The target is a DUF6894 domain-containing protein from an unclassified Methylobacterium.

Target sequence: MSERFYFDLENGVITISDKEGVEAASLEEAMDEARKVISEMAEEIAEAFPGETWLLVVRDEAGSLVARLPIKA

Starting minibinder sequence: SEITSDLAPKLLVAAFKFLYIMITVKKLGEKGKEGKIEEVIDFIDENGFEELEEKVKNGELDKEEVMEKIDEIKELLKKKLEEAVN

The two are predicted to dock like this:
């Protein structure tokens, strides 16, 4: 049994939507994986988009917002 | 810790693919080369992300291997962007 979560990137002007989503056993597992992704992306976002705040936004299958995570080191 | 082969690799590939698309749009838009955006995106897909997506779907790569491949795609993107703007 698993749940599907969707991970969008947002910078306050543009939203990049995850159309496929990711299956996870729980929200906690999805959040742990999101933190790993953030740790890998933070430096590259800061370099490419200096001064911008990007968020990794987690939504469930119903479209409900379950987390907003800043993409920072 | 242990290899969990399914979740982090797939999410990383999807997230970095979106990031590199946005970098391409920004860079070429700034240089007035909007007509080249599709070409550059197709290039990194055909020469990087297509194979990478297939391998992670099949459970063939762990997180470290995925990041190594993403670094290779980053270098391809840098070269292609330089070519497109010069």
């Amino acid at each position: 049994m698993s749940e599907r979560f969707y991970f969008d990137l947002e910078n306050g002007v543009i939203t990049i939507s995850d159309k496929e989503g990711v299956e996870a056993a729980s929200l906690e597992e999805a959040m742990d994986e999101a933190r790993k992704v953030i740790s890998e992306m933070a430096e590259e976002i800061a370099e490419a988009f200096p001064g911008e705040t990007w968020l990794l936004v987690v939504r469930d299958e119903a479209g409900s917002l379950v987390a907003r995570l800043p993409i920072k080191a | 810790s242990e290899i969990t082969s399914d979740l982090a690799p797939k999410l990383l590939v999807a997230a970095f693919k979106f990031l590199y698309i946005m970098i391409t749009v920004k860079k070429l838009g700034e240089k007035g080369k909007e007509g080249k955006i599709e070409e550059v995106i197709d290039f990194i897909d055909e020469n990087g992300f297509e194979e990478l997506e297939e391998k992670v779907k099949n459970g063939e790569l762990d997180k470290e291997e995925v990041m190594e491949k993403i670094d290779e795609i980053k270098e391809l993107l840098k070269k292609k962007l330089e070519e497109a703007v010069n």

All structures and changes in binding described here are computational predictions rather than experimental observations.

## Variant 1: I23V/M67E

I23V/M67E comes out far behind the starting design in the prediction. In binder helix 1, Ile23 rests against target Ala48 and Phe49, whereas the shorter valine reaches only Phe49. In helix 4, Met67 lies against target Glu40, and glutamate replaces that contact with a nearby like charge. Binder Tyr20 also loses its hydrogen bond to target Glu44. Reduced packing and repulsion are both plausible causes, and the starting design remains the baseline.

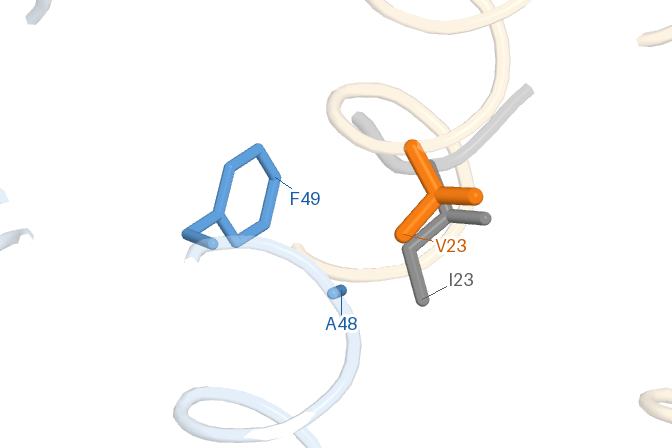
I23V beside target Ala48 and Phe49, with the old side chain in gray, the new one in orange and target residues in blue. Throughout, dashed lines are the polar contacts of just the one model drawn; only those that persist from model to model count as bonds in the text.

## Variant 2: L11I/F18N

The predicted effect of L11I/F18N, both in helix 1, is positive. Ile11 keeps the leucine's contacts with target Phe7 and Val37 and adds Val22 and Glu33. Asn18 still meets target Ile16 and also touches Leu9. Nearby, binder Leu7 gains contact with target Ala24, and binder Lys10 with target Val22. The helix may sit more snugly on this largely nonpolar surface, although neither substitution can be credited alone. Both are carried into the new baseline.

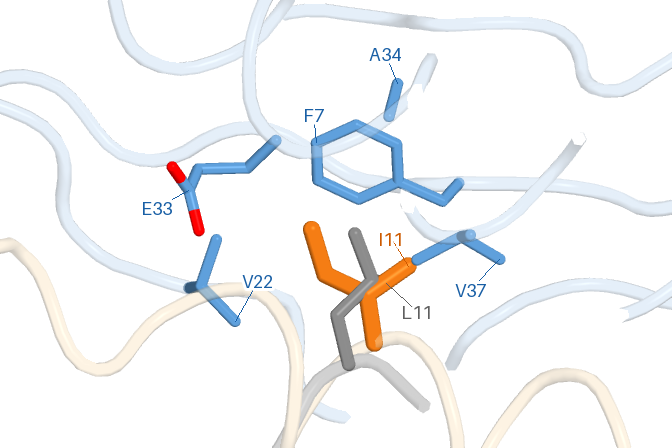
L11I with target Phe7, Val22, Glu33, Ala34 and Val37.

## Variant 3: M22A

M22A leaves predicted binding about unchanged and is not retained. Met22, in helix 1, contacts target Ile14, Ile16 and Trp54, while alanine sits against Phe49 and Trp54. A long side chain appears dispensable here, perhaps because even a methyl group can meet the target's aromatic rings.

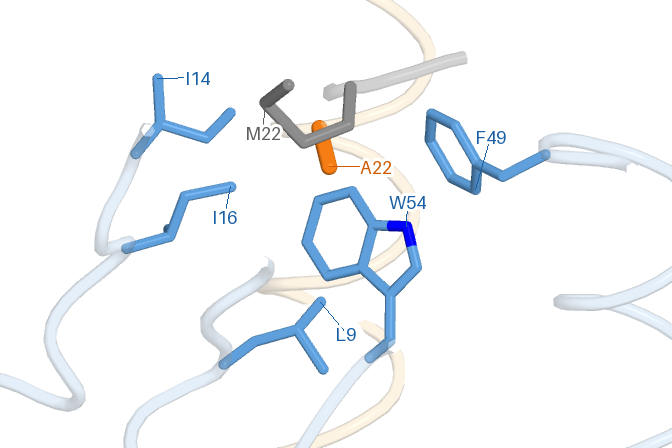
M22A with target Ile14, Ile16, Phe49 and Trp54.

## Variant 4: F16Y

With F16Y, the design falls behind the baseline in the prediction. Phe16, in helix 1, lies across target Glu40 and Met41. Tyrosine keeps the Met41 contact but trades packing against Glu40 for a hydrogen bond to its backbone. That bond may not repay the cost of removing water from the hydroxyl group.

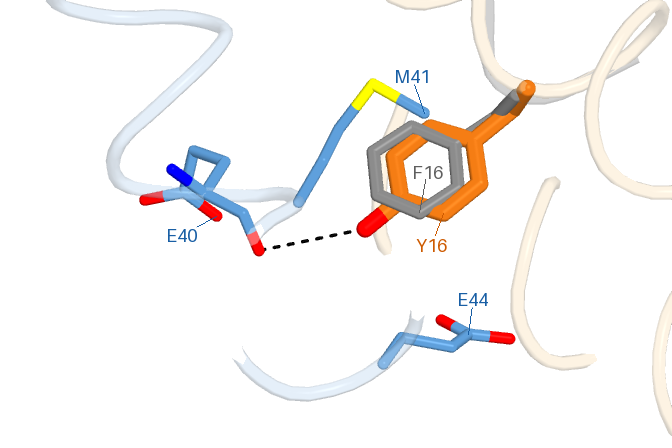
F16Y beside target Glu40, Met41 and Glu44.

## Variant 5: S5N

S5N comes out ahead in the prediction and joins L11I/F18N in the baseline. Ser5, in the loop before helix 1, only grazes target Glu29 and Glu33, and asparagine makes no lasting contact with the target. The contacts do not explain the gain.

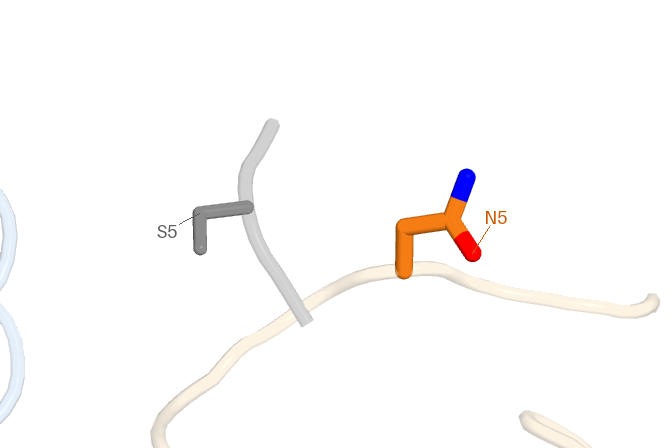
S5N, with the old binder superimposed on the new pose and no target residue close enough to draw.

## Variant 6: A15L/L19Y

For A15L/L19Y, in the middle of helix 1, the predicted effect is negative. Ala15 touches target Met41, whereas leucine extends to Phe7, Leu9 and Leu56. Tyr19 retains the contacts of Leu19 with target Met41, Glu44 and Phe49 but loses Ile45. Binder Ile11 also parts from target Val37, and binder Asn18 loses the hydrogen bond it makes in the baseline to the backbone of target Ser17. The added bulk at either position may displace the helix.

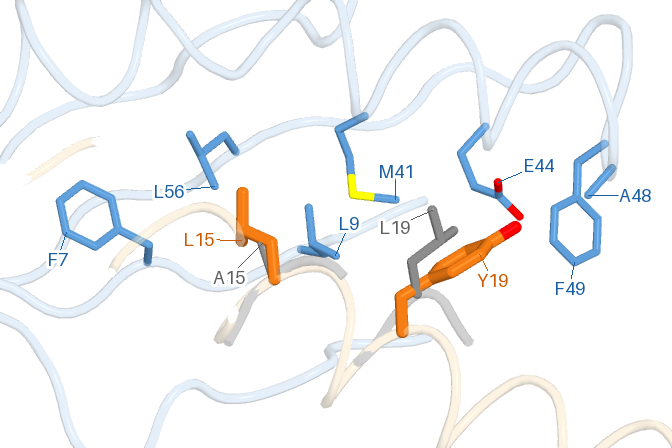
A15L/L19Y with target Phe7, Leu9, Met41, Glu44, Phe49 and Leu56.

## Variant 7: F16Y

F16Y, now made on the baseline containing Asn5, again has a negative predicted effect. Tyrosine still touches target Met41 and exchanges packing on Glu40 for a backbone hydrogen bond. Binder Ile11 and Asn18 also lose their contacts with target Glu33 and Ser17, respectively. The repeated result supports a preference for a ring without a hydroxyl group.

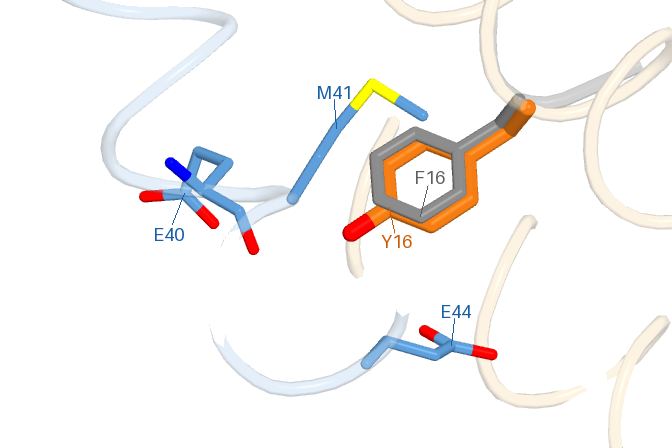
F16Y with target Glu40, Met41 and Glu44.

## Variant 8: D62N

D62N is about level with the baseline in the prediction and is not adopted. Neither aspartate nor asparagine at this binder loop position engages the target consistently, so the charge probably matters little to the interface.

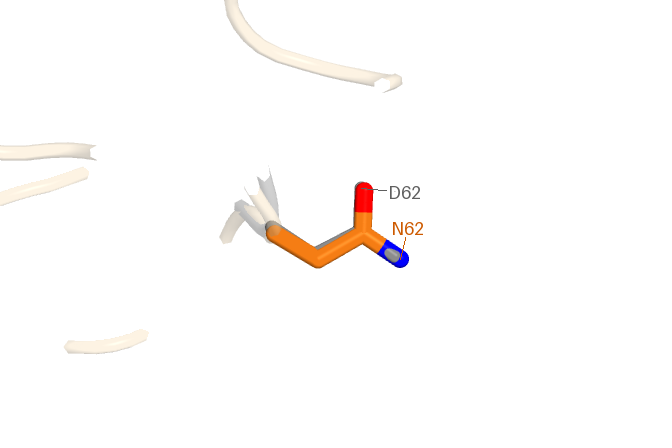
D62N, with no target residue near enough to be shown.

## Variant 9: M22Q

The prediction puts M22Q behind the baseline. Glutamine preserves the methionine's contacts with target Ile14 and Ile16 but loses Trp54, and neighboring binder Ile21 separates from target Ile16. Unlike the tolerated alanine, glutamine reaches neither Phe49 nor Trp54 of the target. This suggests that its polar amide is poorly suited to the hydrophobic patch.

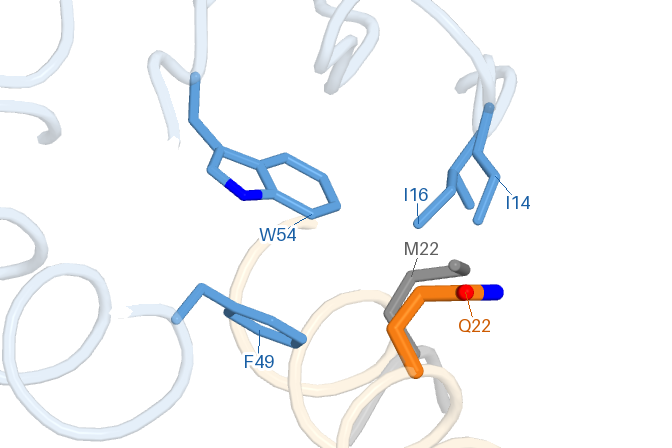
M22Q with target Ile14, Ile16, Phe49 and Trp54.

## Variant 10: A15L/M22A

A15L/M22A has a strongly negative predicted effect. Leu15 keeps target Met41 and adds Phe7 and Leu56, while Ala22 exchanges target Ile14 for Phe49 and retains Ile16 and Trp54. Earlier in the helix, binder Leu7 loses a backbone hydrogen bond to target Glu33, and binder Ala8 and Ile11 lose contact with target Lys36 and Val37, respectively. Because M22A alone is neutral on an earlier baseline, the leucine is the likelier cause.

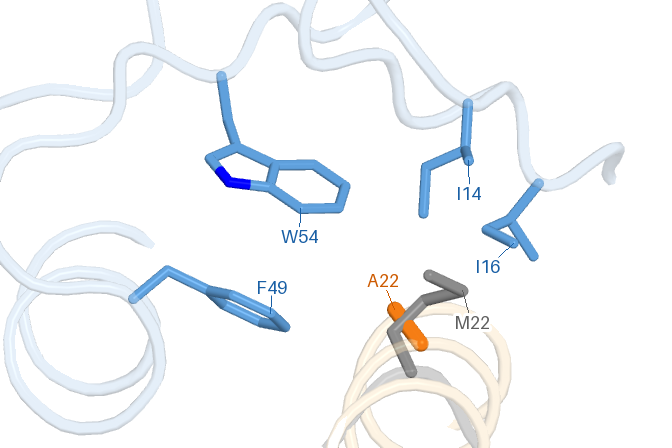
M22A beside target Ile14, Ile16, Phe49 and Trp54.

## Variant 11: A15L

On its own, A15L comes out far behind in the prediction. Where alanine touches only target Met41, leucine also reaches Phe7, Leu9, Val37 and Leu56. However, the hydrogen bonds from binder Leu7 to target Glu33 and from binder Asn18 to target Ser17 disappear, and binder Asp6 approaches the like-charged Glu33. The larger side chain probably wedges the helix out of its preferred position, at a cost that its own packing cannot offset.

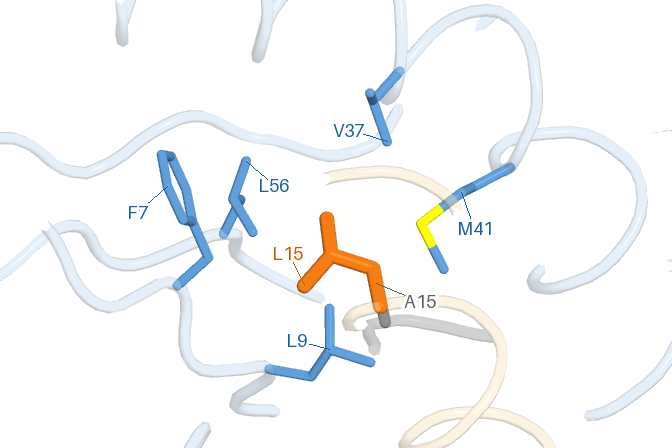
A15L among target Phe7, Leu9, Val37, Met41 and Leu56.

## Variant 12: A8F/I23M

The predicted effect of A8F/I23M, both in helix 1, is large and negative. Ala8 touches target Lys36 and makes a backbone hydrogen bond to Glu33; phenylalanine lies against Lys36 and Val37 without that bond. Met23 keeps target Phe49 but, like valine earlier, loses Ala48. Either change could loosen the fit, and a new salt bridge between binder Lys26 and target Glu52 does not appear to compensate.

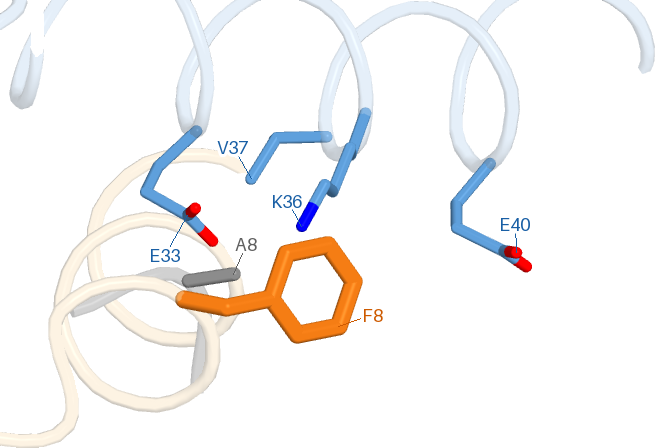
A8F with target Glu33, Lys36, Val37 and Glu40.

## Variant 13: K74F

K74F leaves the design far behind the baseline in the prediction. Lys74 reaches from helix 4 to lie against target Glu44 and form a salt bridge with it, whereas phenylalanine finds no stable partner. Helix 1 also loses contacts with target Ser17, Glu33 and Lys36. The positive charge likely helps secure the binder against the acidic face of the target helix.

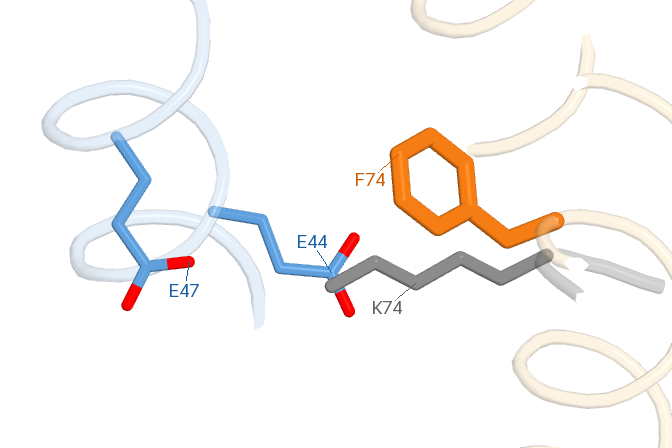
K74F near target Glu44 and Glu47.

## Variant 14: A8F/E53M

A8F/E53M is roughly neutral in the prediction, and the baseline is kept. Phe8 again lacks the alanine's hydrogen bond to target Glu33 but spreads over Lys36, Val37 and Glu40. In helix 3, Glu53 has no persistent partner, while methionine touches target Glu20. The contrast with A8F/I23M suggests that I23M is costly, that E53M offsets a penalty from A8F, or both.

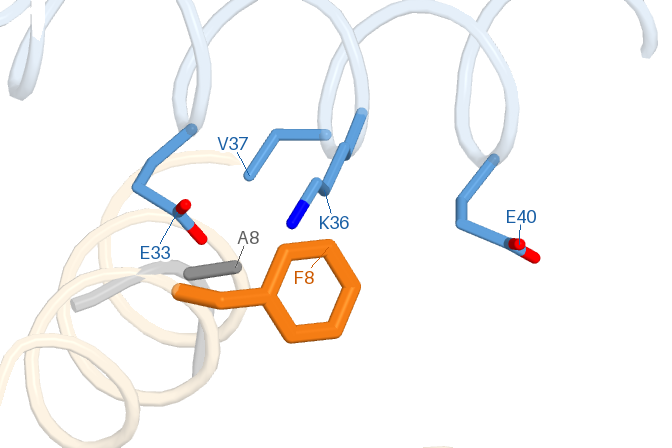
A8F beside target Glu33, Lys36, Val37 and Glu40.

## Variant 15: F16V/N18L

For F16V/N18L, the predicted effect is strongly negative. The substitutions remove the ring that covers target Glu40 and Met41, along with the asparagine that touches target Ile16 and bonds to the Ser17 backbone. The variant cannot be placed reliably on the target, so its new contacts are unknown and the loss cannot be assigned to either substitution.

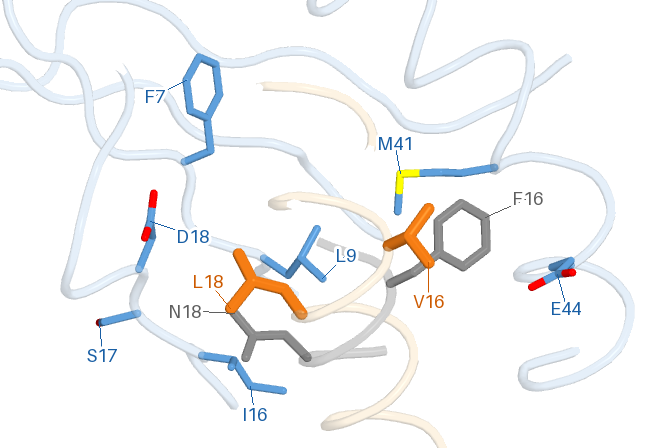
F16V/N18L with target Phe7, Leu9, Ile16, Ser17, Met41 and Glu44.

## Variant 16: Y20H/M22Y

Y20H/M22Y comes out about even with the baseline in the prediction and is not carried forward. In helix 1, His20 preserves the tyrosine's hydrogen bond to target Glu44, though not its packing. Tyr22 keeps target Ile14 and Ile16 and exchanges Trp54 for Phe49. Each position seems to retain its main role, as a hydrogen-bond partner at 20 and as a cover for the hydrophobic patch at 22.

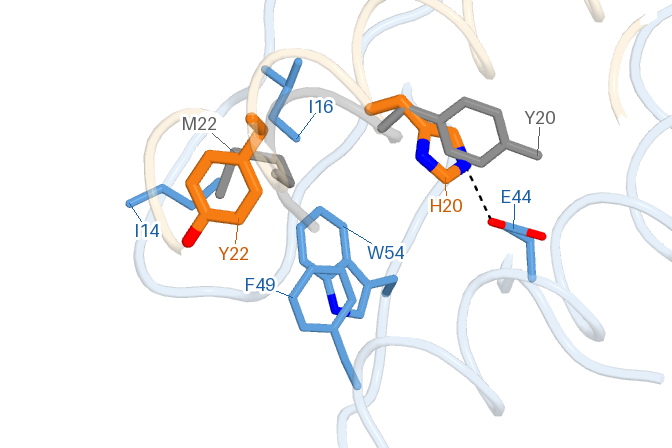
Y20H/M22Y with target Ile14, Ile16, Glu44, Phe49 and Trp54.

## Final design and interface preferences

The best design is S5N/L11I/F18N, which comes out far ahead of the starting design in the prediction and has a confidently modelled interface.

Final sequence: SEITNDLAPKILVAAFKNLYIMITVKKLGEKGKEGKIEEVIDFIDENGFEELEEKVKNGELDKEEVMEKIDEIKELLKKKLEEAVN

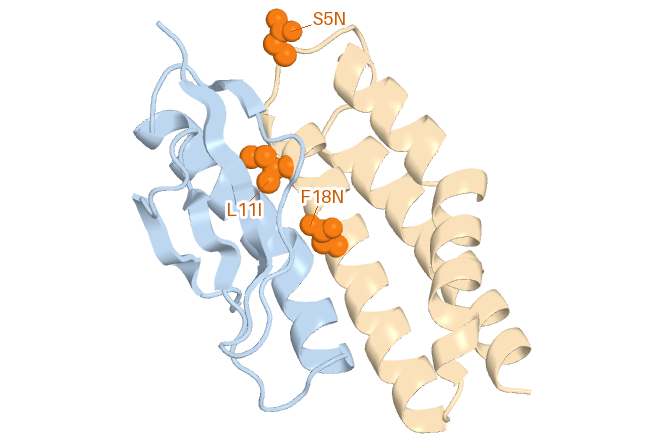
The final complex, with the target in pale blue, the binder in pale orange and the S5N/L11I/F18N side chains as orange spheres.

The predictions favor a binder whose helix 1 presents a closely fitted, mostly nonpolar face. Ile11 sits among target Phe7, Val22 and Val37, with binder Leu7 and Leu12 alongside. A small Ala15 and an aromatic Phe16 meet target Met41, and binder Leu19 and Ile23 cover target Ile45, Ala48 and Phe49. Binder Asn18, favored together with Ile11, supplies a hydrogen bond to the backbone of target Ser17. Position 22 accepts methionine, alanine or, alongside Y20H, tyrosine, each of which reaches target Phe49 or Trp54.

Opposite the target's acidic residues, the predictions favor positive charges and hydrogen-bond donors: binder Lys63 for target Glu40, and binder Lys74 and Tyr20 for target Glu44. Asparagine is preferred to serine at binder position 5 for reasons the contacts do not reveal.

The clearest predicted liabilities are leucine's bulk at binder position 15, a ring hydroxyl at 16, a polar amide at 22 and phenylalanine in place of Lys74. Replacing Ile23, placing an acid at 67 and introducing F16V/N18L also appear unfavorable, although that evidence comes only from paired substitutions.